# Mutations in a minibinder against a Rhipicephalus RING-type protein

Target sequence, from a Rhipicephalus RING-type domain-containing protein: MNASGALRSLESFLPRRGYTYMLRGFNSPFLERRVVTFVSVMKSYYVCVICEAVAAKVWPLSCFHIVCDFCRNSLIGNLTDSVLRDGEALDETVLTGHSAVCPADSAPFKLDNLYIEPGDLSYLECELVLCLHADSGCRFVGQLRYLEYHYYNDCPFVPRIGYRSEDI

Starting binder, 86 residues: MLTYEDVVEAAKKKLSEEEFEIFLEYVEDDKDFDPNDKEGRKKFIRALMVFVRRVLRDFEENGEISKEEMQDYKKFFQSIIQELEQ

Predicted structure:
């Protein structure tokens, strides 16, 4: 590596191995709330503006940011807690006319106008990720759709199912 | 009531030629929407939202449009969407 190349790889402590996100809405117990490192920065239109998770299901806001299912449901829960007294049953009409604001730009949006955009799951599953044990030395780089299989079947840093040294 | 043709004509004046060609692809399935049909308006609004949120955002992130141009595009499409929501 010449001096120019050293500059491009300057300070090996820099985060050159990928971009780390929590995952939400993938309908996979393995992936849900999992912290995963992507090779490339994820498109902002898959990144929740509140919690910064990569979301397979998104709720677009009027300011064109998105929220994930978890944050949308949290906003609804906070509203119902603030307008309902103890012991009152939830009334789905309490969302009508209520607004929240986008944390990135303070733009208002109405809670009852939100619609779910079906996820672009096939696109997201093709994104390249590192193994969950990359920090331990696993060199796996592959599509997100293969991460669970790699973890349970191929990763040299994960104990095989049905055997642990402690089980003796 | 804004019609499909009203929105397309306004977008043609606002967007660059390349952006407008892509815009047409995103809204083609809505060309027969009935402005008096609430569900039709929602479907058309969804297509407009996707165009702004994905296509124009990609152009901004790639440096093909500036942040100022993106804000102007957002304002333009927000105005159309608000009218369609009435």
């Amino acid at each position: 590596m010449n001096a120019s190349g050293a500059l491009r790889s300057l300070e090996s402590f820099l985060p050159r191995r990928g971009y780390t996100y929590m995952l939400r809405g993938f309908n996979s117990p393995f992936l849900e709330r999992r912290v995963v490192t992507f090779v490339s920065v994820m498109k902002s239109y898959y990144v929740c503006v509140i919690c910064e998770a990569v979301a397979a299901k998104v709720w677009p806001l009027s300011c064109f940011h998105i929220v994930c299912d978890f944050c949308r449901n949290s906003l609804i829960g906070n509203l119902t807690d603030s307008v309902l007294r103890d012991g009152e049953a939830l009334d789905e009409t309490v969302l009508t006319g209520h607004s929240a604001v986008c944390p990135a730009d303070s733009a208002p949006f109405k809670l009852d106008n939100l619609y779910i955009e079906p996820g672009d799951l096939s696109y997201l599953e093709c994104e390249l990720v590192l193994c969950l044990h990359a920090d331990s030395g696993c060199r796996f780089v592959g599509q997100l759709r293969y991460l669970e299989y790699h973890y349970y079947n191929d990763c040299p840093f994960v104990p095989r199912i049905g055997y642990r040294s402690e089980d003796i | 009531m804004l019609t499909y043709e009203d929105v397309v004509e306004a977008a043609k004046k606002k967007l660059s030629e390349e952006e407008f060609e892509i815009f047409l692809e995103y809204v083609e399935d809505d060309k027969d929407f009935d402005p008096n049909d609430k569900e039709g308006r929602k479907k058309f609004i969804r297509a407009l939202m996707v165009f702004v949120r994905r296509v124009l955002r990609d152009f901004e992130e790639n440096g093909e449009i500036s942040k100022e141009e993106m804000q102007d595009y957002k304002k333009f499409f927000q105005s159309i969407i608000q009218e369609l929501e009435q």

The binder's helices 3 and 4 face a target site built from strand residues Pro60, Phe64 and Ile66 and loop residues including Lys43, Tyr45, Ser62, Tyr115 and Glu117. It offers exposed aromatic rings for packing, with charged groups nearby.

All structures and binding outcomes here are computational predictions, not assay results. Mutations are always in the binder, and each mutant is made from and compared with the parent, the best design up to that point.

## Met49 to Leu, Lys74 to Tyr

With Leu49 and Tyr74 in place, the binder is predicted to underperform the parent by a wide margin. Both residues, in helices 3 and 4 respectively, still lie against target Phe64, and Leu49 also reaches target Tyr115. Binder Gln78 loses its hydrogen bond to the target's Ser62 backbone, but the contacts do not explain so large a drop.

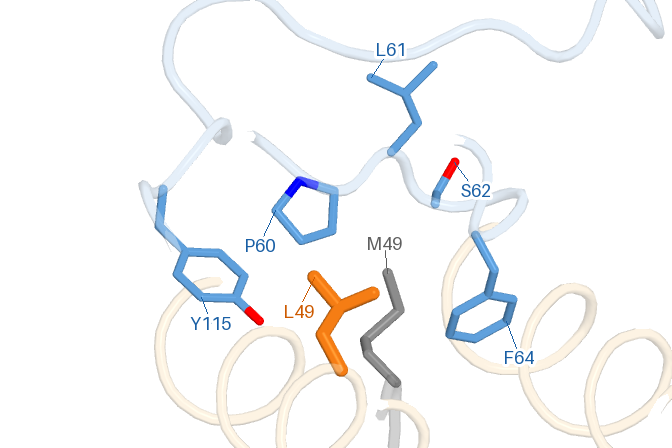
Met49 to Leu (old side chain gray, new orange) near target Pro60, Phe64 and Tyr115 (blue). Here and below, any dashes link polar atoms that lie close in one sampled model; a bond that most other predictions lack is treated as absent in the text.

## Met49 to Phe, Asp58 to Tyr

The Phe49, Tyr58 mutant is predicted to bind worse. Phe49 extends beyond target Phe64 to Pro60, Leu61 and Tyr115, while Tyr58, in helix 3, forfeits the aspartate's salt bridge to target Lys43 and hydrogen bond to Tyr45. The binder shifts, and its Arg53 leaves target Phe64 and Ile66, possibly displaced by the bulky ring.

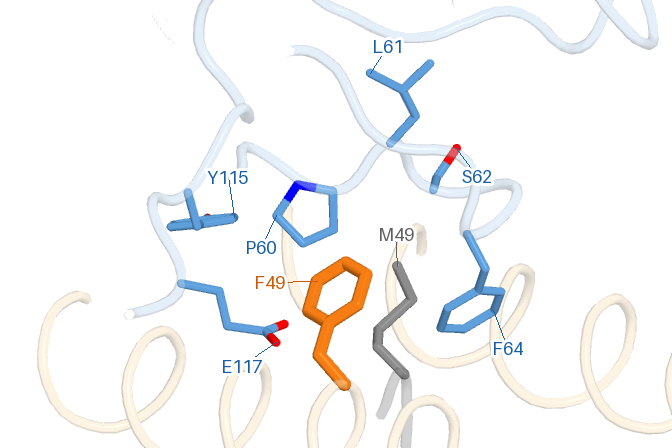
Met49 to Phe near target Pro60, Leu61, Phe64 and Tyr115.

## Met49 to Ala, Arg53 to Glu

The mutant carrying Ala49 and Glu53 is predicted to associate far less readily, and has no reliable placement. The parent's Arg53, in helix 3, bonds to the target's Tyr45 backbone, lies across hydrophobic residues and pairs with target Glu117. Glutamate could repel that acid, while alanine offers target Phe64 little surface.

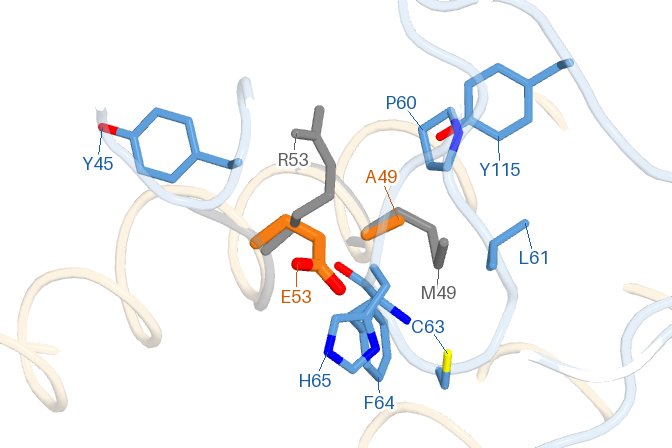
Arg53 to Glu and Met49 to Ala, laid onto the parent's pose, near target Tyr45, Pro60 and Phe64.

## Gly40 to Ala, Asp58 to Ser

With Ala40 and Ser58, the binder is predicted to roughly match the parent, which is retained. Position 40, in helix 3, stays clear of the target, and Ser58 gives up the aspartate's contacts. In a shifted pose, binder Lys38 and Lys42 engage target Asp112, which may compensate. Asp58 therefore seems dispensable.

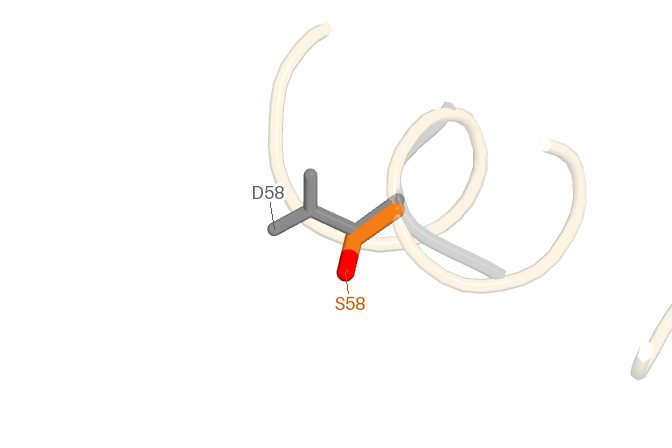
Asp58 to Ser, with the parent laid onto the new pose and no target residue close enough to draw.

## Met49 to Phe, Arg53 to Met

The Phe49, Met53 mutant is expected to bind worse. Phe49 spreads over target residues 60 to 62, Phe64 and Ile116. Met53 still touches target Phe64 and Ile66, but cannot reproduce arginine's polar bonds. The pose moves and binder Arg54 also loses target Glu117, suggesting that extra hydrophobic contact does not replace this charge pairing.

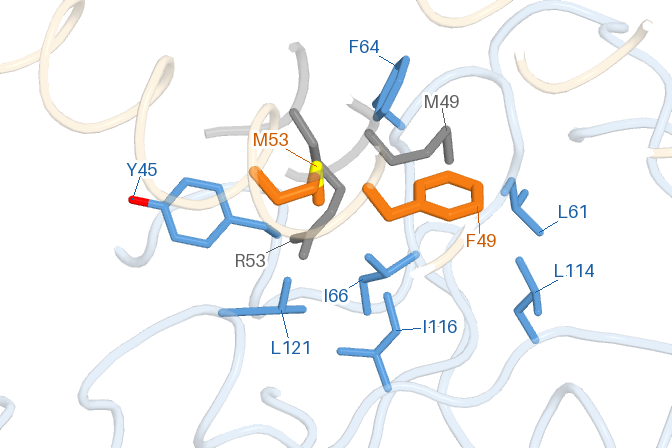
Arg53 to Met and Met49 to Phe near target Tyr45, Leu61, Phe64 and Ile116.

## Met49 to Arg, Arg54 to Tyr

The mutant with Arg49 and Tyr54 is predicted to associate much less readily, and its position is uncertain. The parent's Arg54, in helix 3, forms salt bridges with target Glu117 and Asp120, which tyrosine cannot do. Arg49 also brings a charge to the hydrophobic surface around target Phe64. Either change could be responsible.

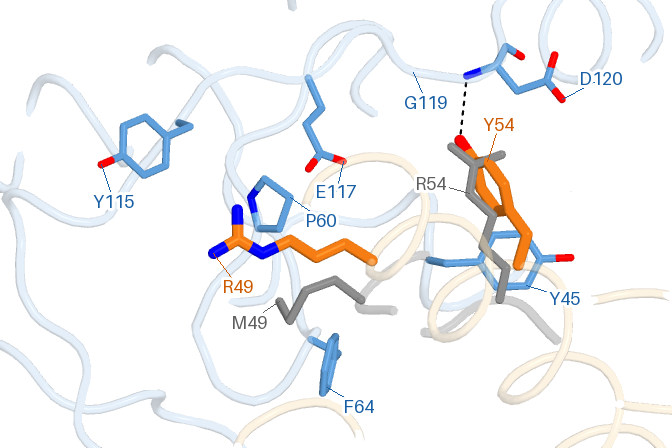
Met49 to Arg and Arg54 to Tyr near target Phe64, Glu117 and Asp120.

## Arg53 to Thr, Arg57 to Pro

With Thr53 and Pro57, the binder underperforms the parent in the prediction. Of Arg53's target partners, the short threonine keeps only Phe64. Pro57 rests on target Tyr45 as the arginine did, but proline may distort helix 3. The binder shifts, separating its Met49 from target Phe64 and its Arg54 from target Glu117.

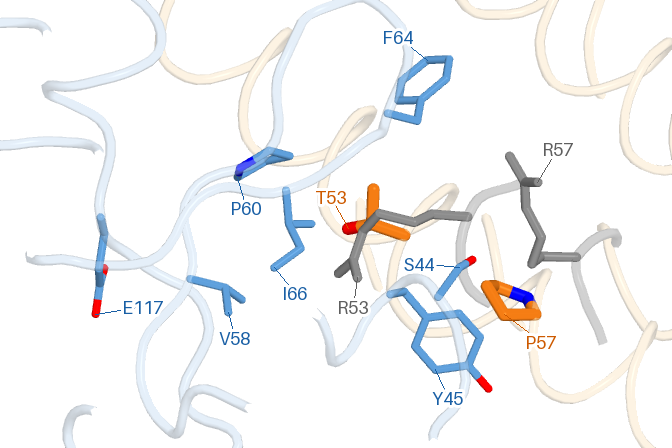
Arg53 to Thr and Arg57 to Pro near target Tyr45, Phe64 and Glu117.

## Met49 to Tyr, Val52 to Met

The Tyr49, Met52 mutant is predicted to bind far worse, and no dependable complex emerges. Both original residues meet target Phe64 from neighboring turns of helix 3. Enlarging them together may overcrowd that ring.

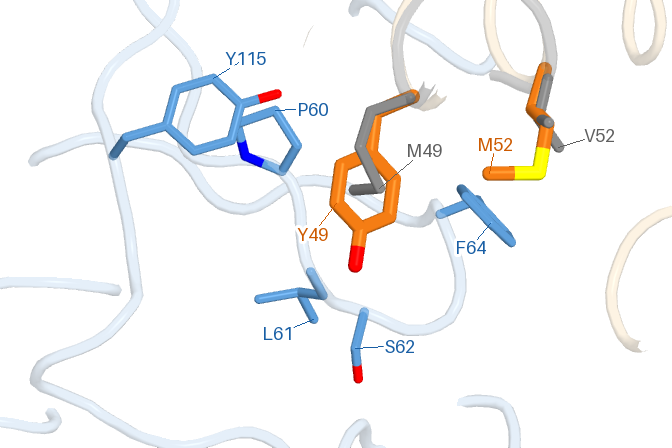
Met49 to Tyr and Val52 to Met, laid onto the parent's pose, near target Pro60, Leu61 and Phe64.

## Arg54 to Phe, Lys74 to Met

The mutant bearing Phe54 and Met74 is predicted to associate far less readily, with no trustworthy pose. Phenylalanine cannot pair with target Glu117 or Asp120, and methionine removes the charge from a side chain lying on target Phe64. Each position has featured in an earlier large drop, so neither can be singled out.

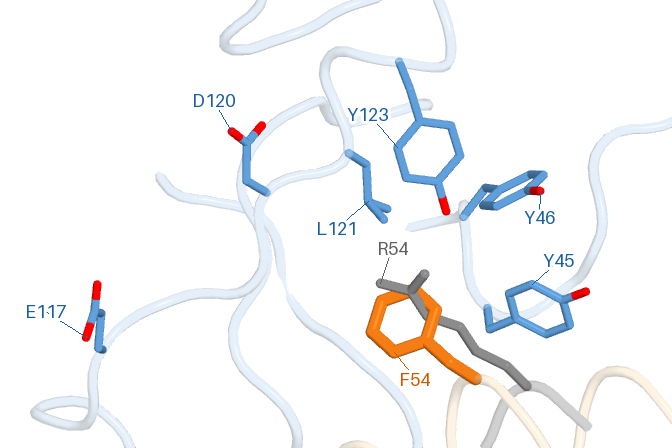
Arg54 to Phe near target Tyr45, Glu117 and Asp120.

## Arg46 to Asp, Arg57 to Lys

With Asp46 and Lys57, the binder is predicted to perform about as well as the parent, which stays unchanged. These helix 3 positions keep their packing on target Tyr115 and Tyr45, respectively. Lysine preserves arginine's long, positive character, while the tolerated reversal at 46 suggests that charge matters little there.

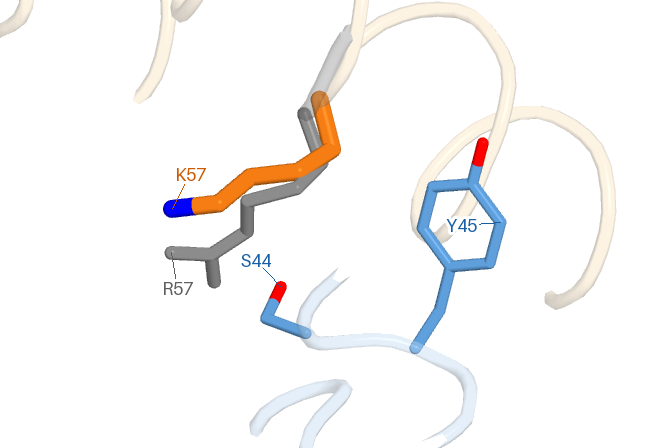
Arg57 to Lys near target Ser44 and Tyr45.

## Met49 to Val, Arg53 to Met

The Val49, Met53 mutant is expected to bind far worse, and cannot be placed with confidence. Met53 again lacks arginine's polar groups. It accompanied a smaller drop when paired with Phe49, so valine may be too short to secure target Phe64 in this background.

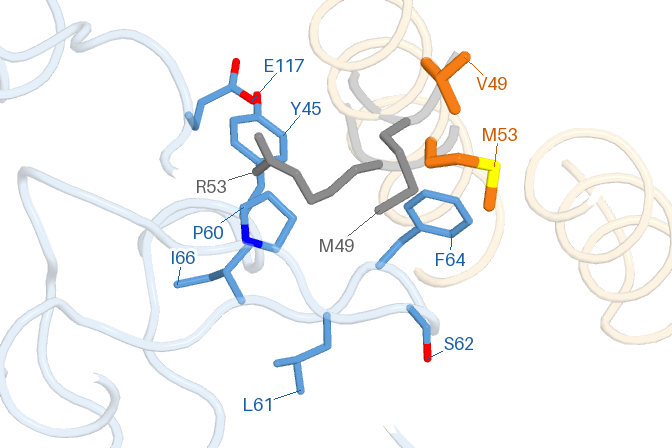
Arg53 to Met and Met49 to Val near target Pro60, Phe64 and Glu117.

## Arg46 to His, Gln78 to His

The mutant with His46 and His78 is predicted to associate more readily and becomes the parent. His46 stays on target Tyr115. In helix 4, His78 trades glutamine's Ser62 backbone bond and Phe64 contact for packing against target Ser62 and Cys63, where a compact polar ring may fit well.

The pose shifts: binder Asp58 loses its salt bridge to target Lys43, while binder Lys38 and Lys42 engage target Asp112. A similar exchange brought no gain with Ala40 and Ser58, so it may not explain this one alone.

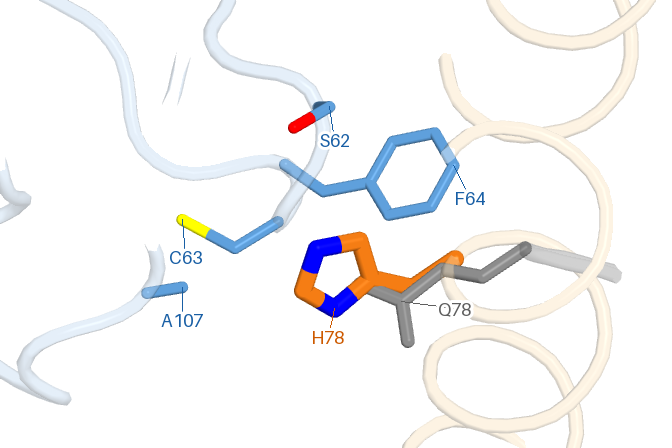
Gln78 to His near target Ser62, Cys63 and Phe64.

## Lys38 to Pro, Met49 to Lys

With Pro38 and Lys49, the binder is predicted to underperform the new parent. Pro38, in helix 3, loses the salt bridge to target Asp112. Lys49 keeps target Pro60 and Phe64 and bonds to the Pro60 backbone, but leaves Leu61 and Ser62. That bond may not repay placing a charge among hydrophobic groups.

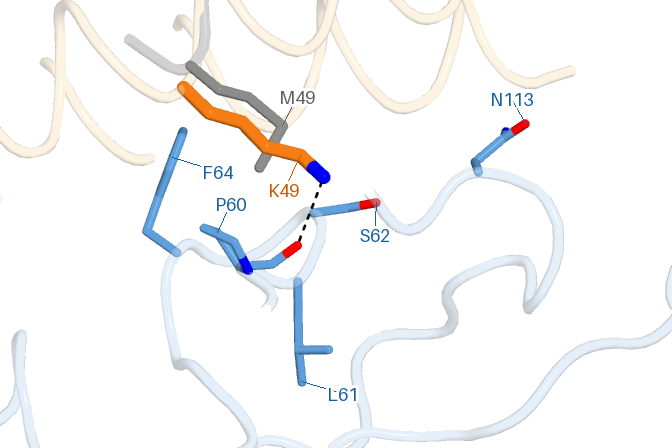
Met49 to Lys near target Pro60, Leu61, Ser62 and Phe64.

## Lys38 to Ala, Lys74 to Gln

The Ala38, Gln74 mutant is computed to bind much worse. Ala38 cannot pair with target Asp112, while Gln74 still touches target Phe64. Tyrosine, methionine and glutamine at 74 all accompany large drops, hinting that lysine's charge is useful beside the ring, though none is tested alone.

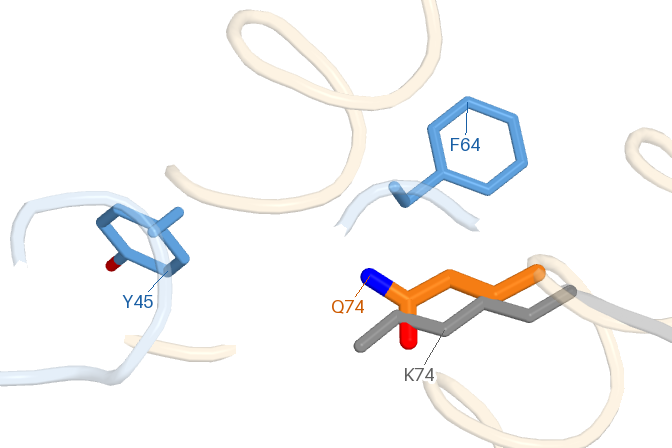
Lys74 to Gln near target Tyr45 and Phe64.

## Lys42 to Ala, His78 to Phe

The mutant carrying Ala42 and Phe78 is predicted to associate far less readily, with no well-defined complex. The parent's Lys42, in helix 3, bonds to the target's Asp112 backbone and leans on Asn113, both probably beyond alanine's reach. Phenylalanine, larger and less polar than histidine, may also suit target Ser62 and Cys63 poorly.

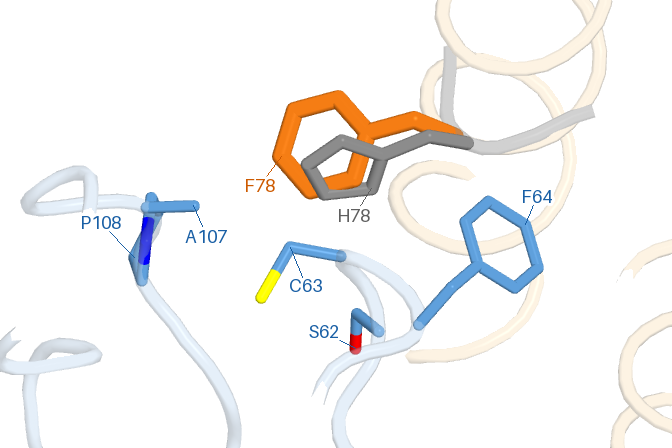
His78 to Phe near target Ser62, Cys63 and Ala107.

## Arg57 to Val, Glu60 to Arg

With Val57 and Arg60, the binder is computed to underperform the parent. Val57 keeps contact with target Tyr45, but Arg60, also in helix 3, loses glutamate's hydrogen bond to it. The binder shifts, regaining some starting contacts while its Lys38 and Lys42 release target Asp112, apparently an unfavorable exchange.

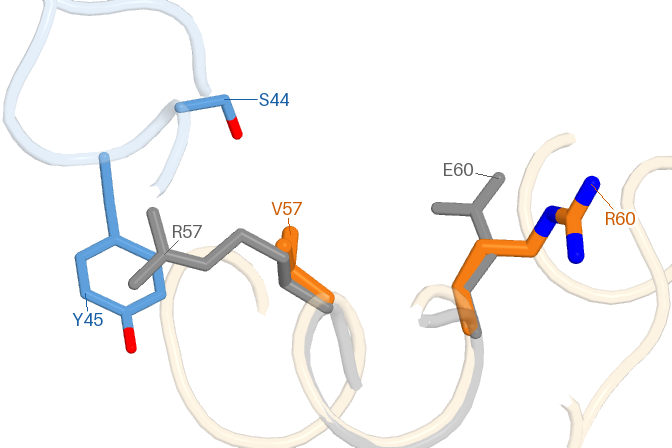
Arg57 to Val and Glu60 to Arg, with the parent laid onto the new pose, near target Ser44 and Tyr45.

## Glu61 to Ala, Glu85 to Ile

The Ala61, Ile85 mutant is expected to bind far worse. Ala61, in helix 3, loses the salt bridge to target Lys43. Ile85, in helix 4, replaces a hydrogen bond to target Asn113 with packing on Lys110 and Asn113. These polar residues seem to prefer acidic partners, although the two effects cannot be separated.

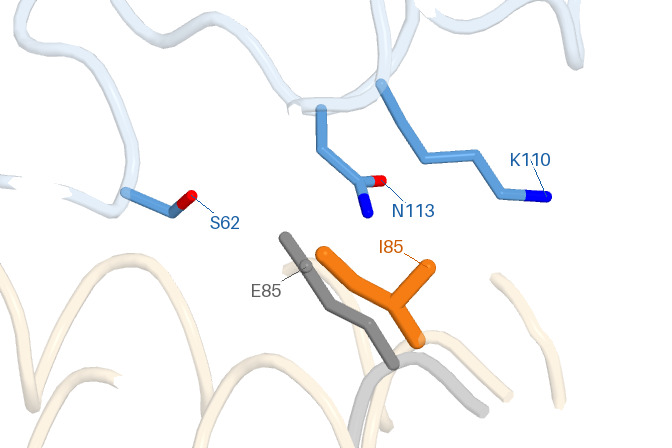
Glu85 to Ile near target Ser62, Lys110 and Asn113.

## His46 to Arg, Met49 to Ile

The mutant with Arg46 and Ile49 is predicted to associate more readily, and both mutations are kept. The restored Arg46 still packs on target Tyr115 and adds a hydrogen bond to it through its own backbone. Ile49 narrows methionine's target contacts to Pro60 and Phe64. Binder Lys42 gains a salt bridge to target Asp112, and binder Arg53 bonds to the target's Phe64 backbone. Isoleucine may seat the helix better, but since leucine and valine appear in much poorer mutants, any benefit probably depends on exact shape or background.

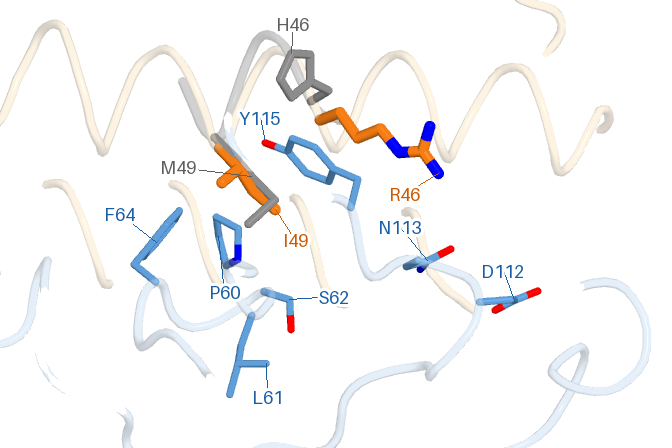
Met49 to Ile and His46 to Arg near target Pro60, Phe64, Asp112 and Tyr115.

## The resulting design and its site

This last mutant is the best overall: MLTYEDVVEAAKKKLSEEEFEIFLEYVEDDKDFDPNDKEGRKKFIRALIVFVRRVLRDFEENGEISKEEMQDYKKFFHSIIQELEQ

It differs from the start only by Met49 to Ile and Gln78 to His. Its predicted binding is far better, and its interface is modelled with confidence.

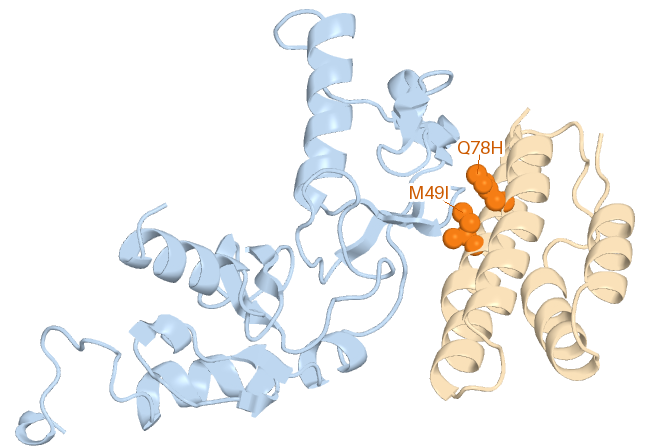
The final complex, with the target pale blue, the binder pale orange and side chains that differ from the start as orange spheres.

The predictions favor enclosing target Phe64 with hydrophobic binder residues Ile49, Val52, Phe77 and Ile81, alongside Lys74, with His78 against target Ser62 and Cys63. Around this core, they favor complementary charges: binder Arg53 and Arg54 for target Glu117, binder Lys38 and Lys42 for target Asp112, and binder Glu61 for target Lys43. Binder Glu60 and Glu85 supply hydrogen bonds to target Tyr45 and Asn113. A long, basic residue at binder position 57 appears to suit target Tyr45, while position 46, on target Tyr115, accepts varied side chains.

The predictions disfavor replacing binder Arg53, Arg54 or Lys74, putting small, aromatic or positively charged residues at 49, and trading peripheral polar bonds for hydrophobic contact. Because every mutant carries a pair of mutations, these preferences for individual positions remain inferences.